# Side-chain substitutions in a minibinder against a Pseudodesulfovibrio Hpt protein

The surface covered on this Hpt protein from Pseudodesulfovibrio was mostly helical, with a patch of aliphatic and tyrosine side chains, a stretch of small residues, and charges of both signs around them. A 79-residue minibinder lay across it using its second and third helices.

Target: MKRFQVMIDADLQPILPRYFEIRWEELRQMEEAAGKGDGEMLRTLGHRLKGTGSSYGFRRLTELGAAIEDAGQAVDIKGAAGLIAEVRQYLEHVDIIFGSQD

Starting binder: SLMKKKFKKLLKVLKEYAEQKPYRIVYKAAKNKFDELDDDDDDDDDDIDDIYADFLPDLIENSKDINPELPIIISLVLN

Structure prediction before any mutation:
Amino acid sequence: MKRFQVMIDADLQPILPRYFEIRWEELRQMEEAAGKGDGEMLRTLGHRLKGTGSSYGFRRLTELGAAIEDAGQAVDIKGAAGLIAEVRQYLEHVDIIFGSQD
Amino acid sequence: SLMKKKFKKLLKVLKEYAEQKPYRIVYKAAKNKFDELDDDDDDDDDDIDDIYADFLPDLIENSKDINPELPIIISLVLN
């Protein structure tokens, strides 16, 4: 069981509930796209995850987004499904530690 | 690039009001994203394009109940 610790400025705490709510919905869309074999949707969703993943230190999400984008572009649905499972594990196991960044 | 300069202007405007918690929150979010940008070349259009296409719309939605003025401020700065 792998845990992922991320330090985040305490002032950003109010953004995080909605931020993760959107990430969970995008994950559901990725799982649906993989089930349909929709490589273009996987490319689009992967790109979006890449662009939204790292701003608060969730760098693994950006890495996975880029990889899912590439898998979608290549229509590598089986590879994309494995990467999407890693996104799910990350979202389920990330631990946030709040601090001051002054 | 012009888009990077406009993003810097957005940061400056948000920082000016950052004594108020709704503006401090979105300022720090935007500043964290800006600090990720590669400083070695203004021609890195992919990173700044991702900010405008992905990050800013996402921030607007994530902060909708916190700072509903953010979309208006972004629109004013980017015009």

All structures and binding outcomes here came from computation, and none was measured. Each step modified the incumbent, meaning the best design so far, and was judged against it. Residues belong to the binder unless marked as the target's.

## Step 1: E36R, D50E, L59K

In helix 2, E36 hydrogen-bonded to target S54 and the backbone of target S55. In helix 3, D50 hydrogen-bonded to target H47, and L59 grazed target I15 and Y56. Predicted binding was far weaker, with no reliable placement of the binder. Either new positive charge could have been responsible, but neither was tested alone.

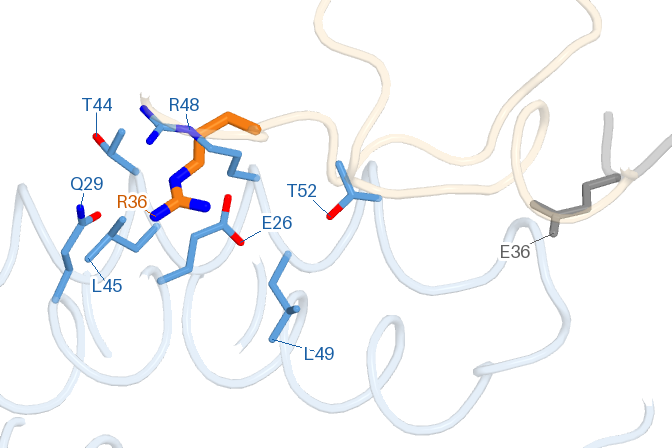
E36R overlaid on the earlier pose near target E26, R48 and T52, with the old side chain gray, the new one orange and target residues blue. In every panel, a dashed line is a polar contact in that particular model; the text follows the consensus of the predictions, so the two can differ.

## Step 2: D58N

D58, in helix 3, formed a salt bridge with target R23 and rested against target T52. The substitution was predicted to be very harmful and left the binding mode uncertain. Asparagine has nearly the shape of aspartate but no charge, so the salt bridge probably mattered.

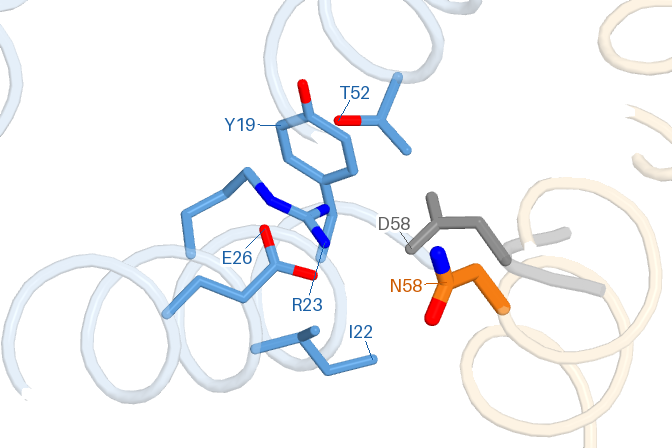
D58N with target R23, E26 and T52.

## Step 3: E61K

E61, in helix 3, lay against target R18 and I22 and paired with the arginine's charge. The modelled interface deteriorated sharply. K61 kept only target I22, and I25 lost target I15, although D54 and N62 gained contacts. Turning attraction to target R18 into repulsion was the likely cost.

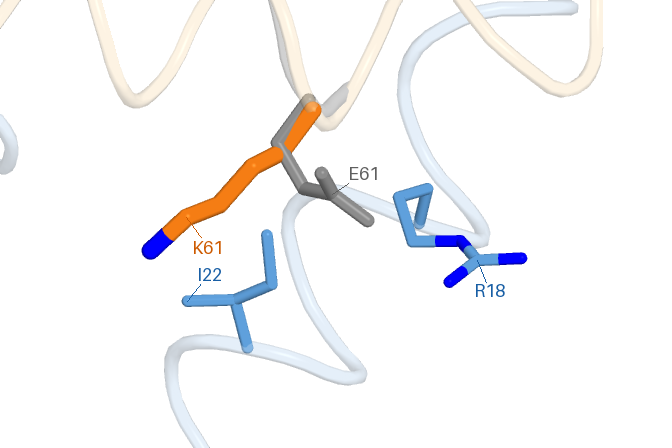
E61K beside target R18 and I22.

## Step 4: E36Y, E61A, N62M

E36 bonded to target S54 and S55, E61 paired with target R18, and N62, in helix 3, touched target I15 and Y19. Predicted binding became much weaker, and no dependable pose emerged. Removing two interacting carboxylates may have contributed, though methionine's share was unknown.

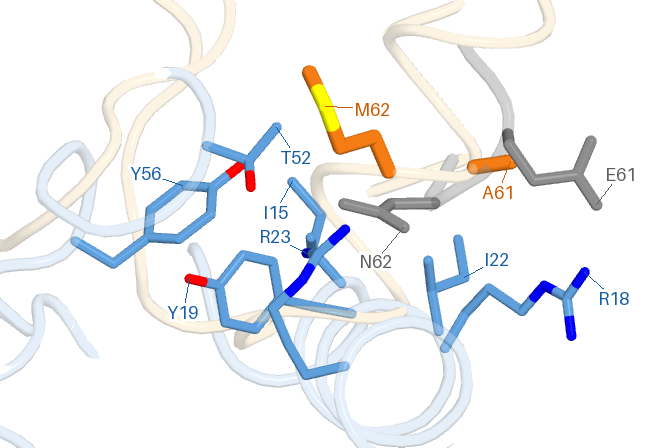
N62M and E61A superimposed on the earlier pose, near target I15, R18 and Y19.

## Step 5: D54S

D54, in helix 3, sat against target G51. Serine was predicted to be strongly harmful. It only brushed target H47, R48, G51 and T52, while N32 gained contact with target S55 and F55 with target Y56. Serine may have been too small, but the contacts did not explain so large a loss.

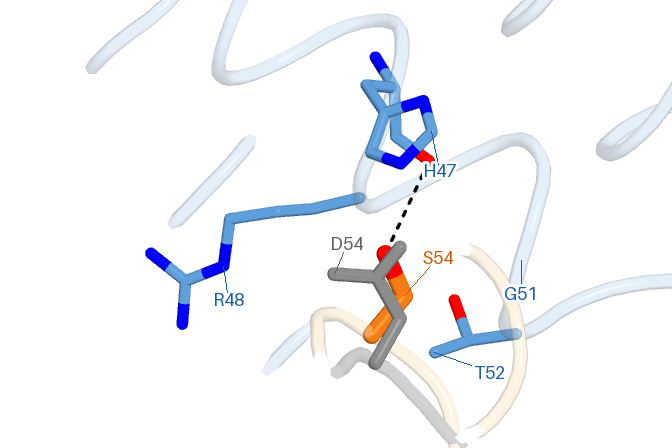
D54S among target H47, R48, G51 and T52.

## Step 6: L37V, I60K, N62T

Neither L37, in a loop, nor I60, in helix 3, touched the target consistently, whereas N62 met target I15 and Y19. The modelled interface deteriorated severely, leaving no trustworthy arrangement. Changing the two hydrophobic residues might have disturbed the binder's own packing.

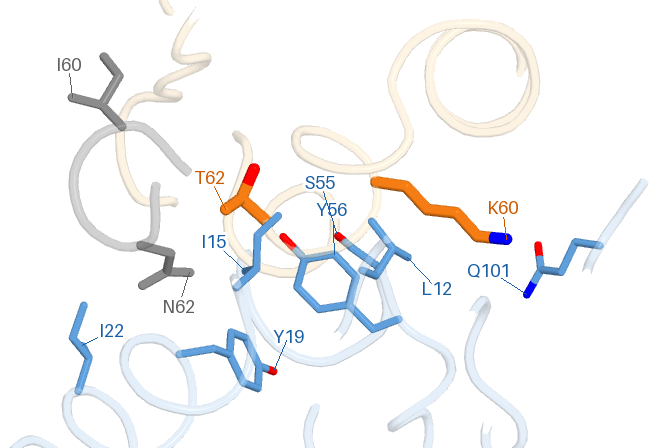
N62T and I60K overlaid on the earlier pose, with target I15, Y19 and Y56.

## Step 7: K28L, D54Y, N62W

K28, in helix 2, formed salt bridges with target D9 and D11. D54 touched target G51, and N62 target I15 and Y19. Predicted binding was far weaker, and the binder could not be placed with confidence. Lost charge pairing and crowding by two aromatic side chains were both plausible causes.

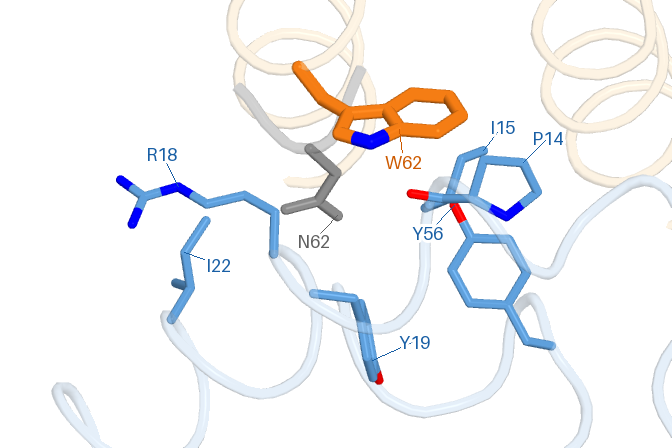
N62W placed on the earlier pose, near target I15, Y19 and Y56.

## Step 8: A29I

A29, in helix 2, touched only target Y56. The modelled interface improved. I29 reached target L12, I15, S55 and Y56, suggesting that the larger branched side chain filled a mostly nonpolar space that alanine had left open. K21 gained contact with target D11 and P14, and I25 with target D11, while D54 lost target G51. A29I was carried forward in the new incumbent.

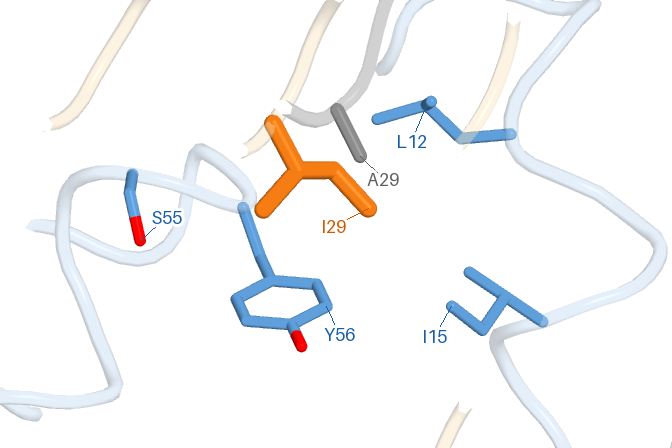
A29I with target L12, I15, S55 and Y56.

## Step 9: E36R, D54F, D58N

E36 still bonded to target S54 and S55, while D54 now hydrogen-bonded to target H47 and leaned on target R48. D58 paired with target R23, close to the like charge of target E26. Together the substitutions were predicted to be very harmful, and the pose became uncertain. D58N had been damaging alone and may have sufficed here.

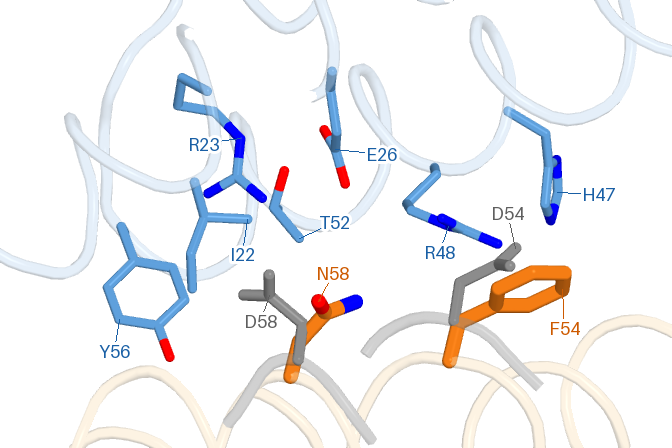
D58N and D54F with target R23, E26, H47 and R48.

## Step 10: I51S

I51, in helix 3, made no lasting contact with the target. Predicted binding was weaker with serine. S51 made none either, but neighbouring D50 lost its hydrogen bond to target H47. The isoleucine perhaps helped hold this part of the helix in position.

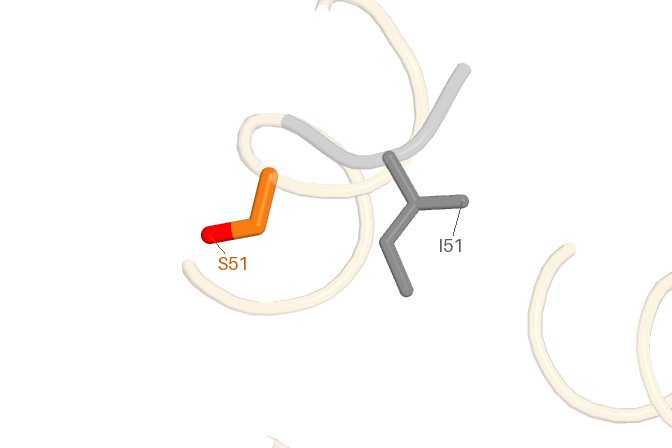
I51S, with no target residue near enough to draw.

## Step 11: E36S

E36 reached target S54 and the backbone of target S55 through hydrogen bonds. The modelled interface deteriorated. S36 only skimmed target S54, probably being too short to keep those bonds. K21 and I25 also lost contacts around target D11, and a new salt bridge between D54 and target R48 did not compensate.

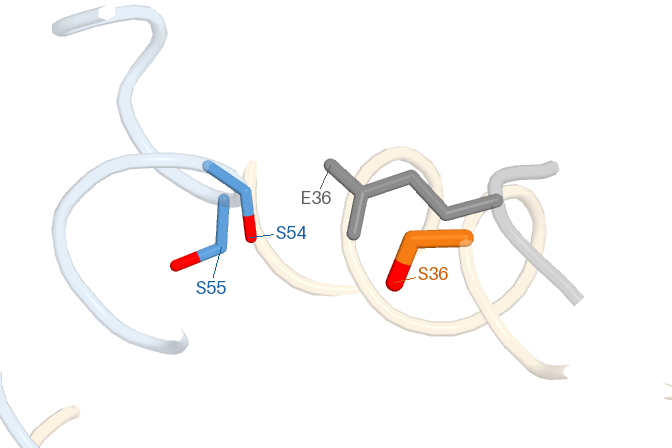
E36S beside target S54 and S55.

## Step 12: D54R, E61R, I66T

Along helix 3, D54 engaged target H47 and R48, E61 target R18 and I22, and I66 target P14 and I15. Predicted binding was much weaker. The binder adopted a different pose, with R54 grazing target S55, R61 bonding to that residue's backbone, and T66 lacking a steady partner. Repulsion between the new arginines and those of the target may have displaced the helix, along with the loss of nonpolar contact at position 66.

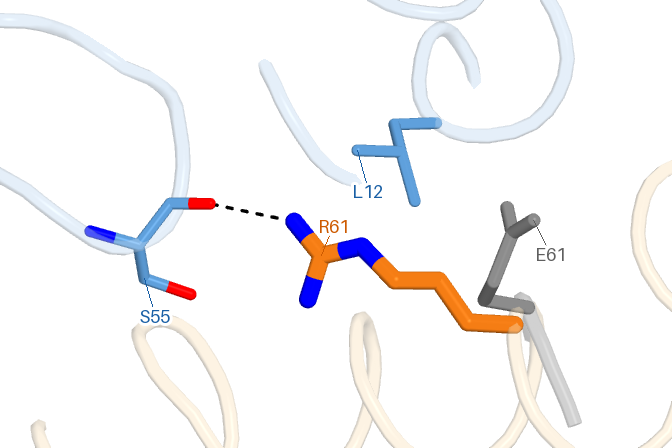
E61R near target L12 and S55, with the old binder overlaid on the new pose.

## Step 13: K28R, D54E, D58L

K28 paired with target D9 and D11, D54 met target H47 and R48, and D58 paired with target R23. The modelled interface deteriorated greatly, and no convincing pose remained. The first two substitutions preserved charge, so suspicion fell on D58L, although the changes in shape could also have mattered.

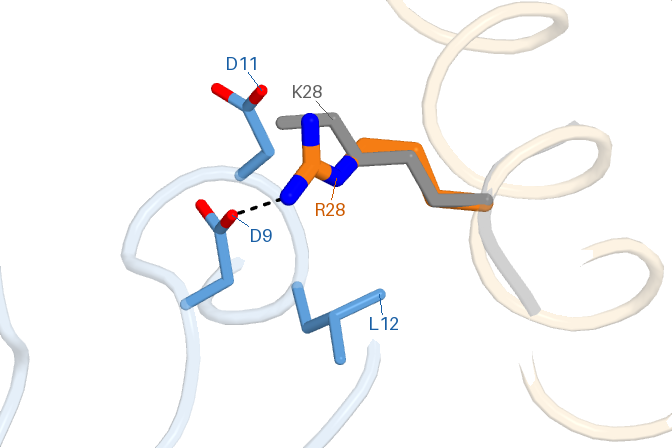
K28R with target D9, D11 and L12.

## Step 14: F55H

F55, in helix 3, only lightly touched target G51, T52, S55 and Y56. Histidine was predicted to be highly harmful, and the binder's position was unresolved. Such faint contacts did not explain this, though the more polar ring may have packed poorly within the binder or against the target.

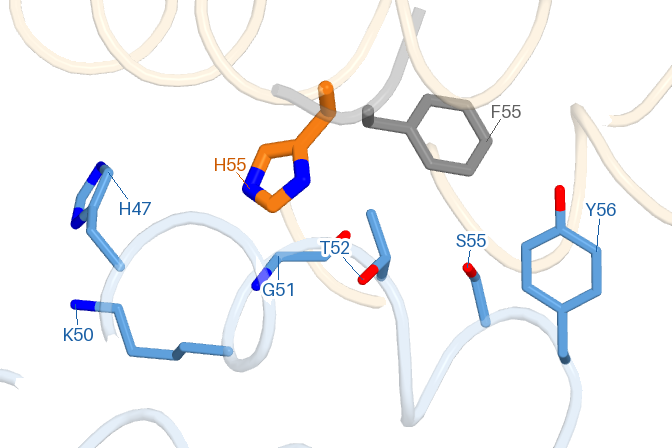
F55H superimposed on the earlier pose, near target G51, T52, S55 and Y56.

## Step 15: R24K, E36N, N62M

R24, in helix 2, formed a salt bridge with target D11, and E36 bonded to target S54 and S55. N62 touched target I15 and hydrogen-bonded to target Y56 and the backbone of target Y19. Predicted binding came out far weaker. K24 and N36 had no steady partners, and K21 and I29 lost contacts. M62 lay against target I15, R18, Y19 and Y56 without hydrogen bonds. Its broader packing apparently could not offset the polar interactions lost across the three sites.

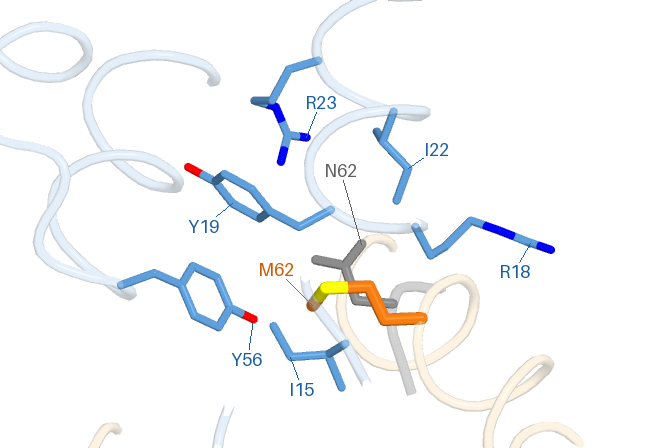
N62M with target I15, R18, Y19 and Y56.

## Step 16: I29T

I29 nestled against target L12, I15, S55 and Y56. With threonine the modelled interface deteriorated drastically, and no reliable pose was found. Threonine is also branched, but shorter and polar, which supported the inference that this site favored nonpolar bulk.

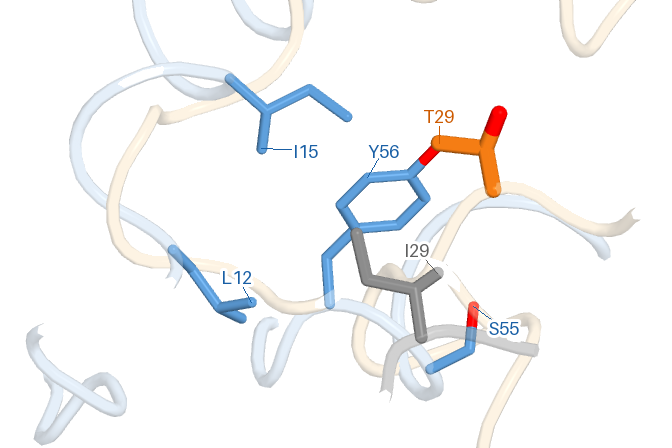
I29T overlaid on the earlier pose, with target L12, I15, S55 and Y56.

## Step 17: D54T, N62T, I73L

D54 contacted target H47 and R48, and N62 target I15, Y19 and Y56. I73, in helix 4, had no steady target partner. Predicted binding was stronger, and all three substitutions were kept.

T54 rested against target H47 and R48, while T62 packed against target I15, Y19 and Y56 and retained the hydrogen bond to that last tyrosine. F55 gained contact with target S55, E36 lost its backbone bond there, and E61 kept its salt bridge but lost its packing. Threonine's methyl group may have supplied contact that serine lacked at position 54, and its mixed polarity may have suited position 62. No substitution could be credited individually, however, and N62T had also appeared in the harmful combination of step 6.

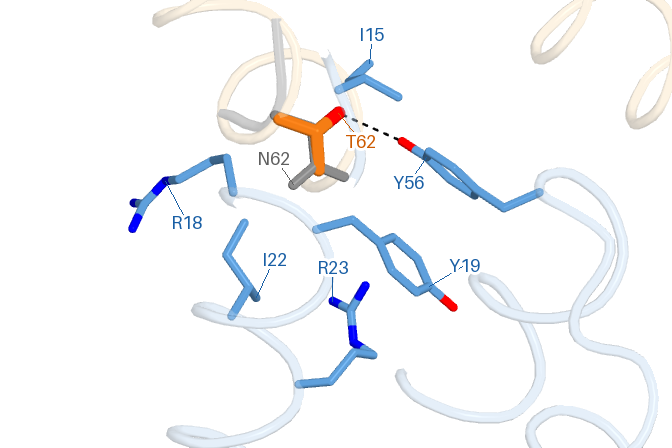
N62T with target I15, Y19 and Y56.

## What this target wants from a binder

The best design overall came from step 17 and carried A29I, D54T, N62T and I73L.

Final binder: SLMKKKFKKLLKVLKEYAEQKPYRIVYKIAKNKFDELDDDDDDDDDDIDDIYATFLPDLIETSKDINPELPILISLVLN

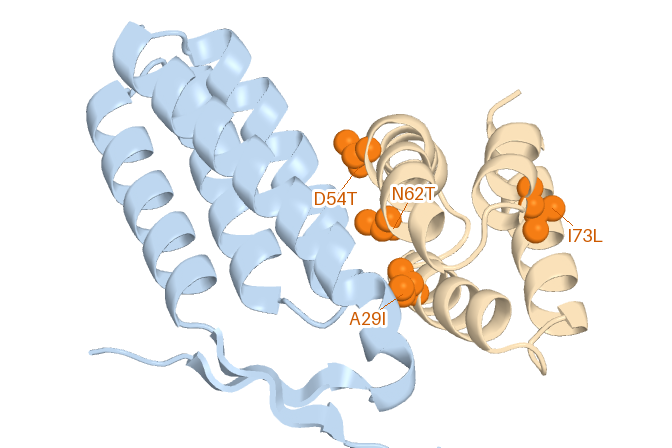
The final complex, with the target pale blue, the binder pale orange and side chains differing from the start as orange spheres.

The predictions favored a nonpolar centre, with I25, I29 and I66 covering the patch formed by target L12, P14, I15 and Y56. The clearest evidence came at position 29, where isoleucine outperformed both alanine and threonine.

Around that centre they favored complementary charges: D58 for target R23, E61 for target R18, and R24 and K28 for the target's D9/D11 pair, although these two basic residues were never changed alone. Position 36 did best with glutamate, which reached target S54. Threonines suited positions 54 and 62, at least together and alongside I73L.

The predictions argued against neutralizing D58, reversing the charge of E61, or shortening positions 36 or 54 to serine. They also disfavored the polar replacements tried at I51 and F55, where hydrophobic side chains appeared to matter despite little or no direct contact with the target.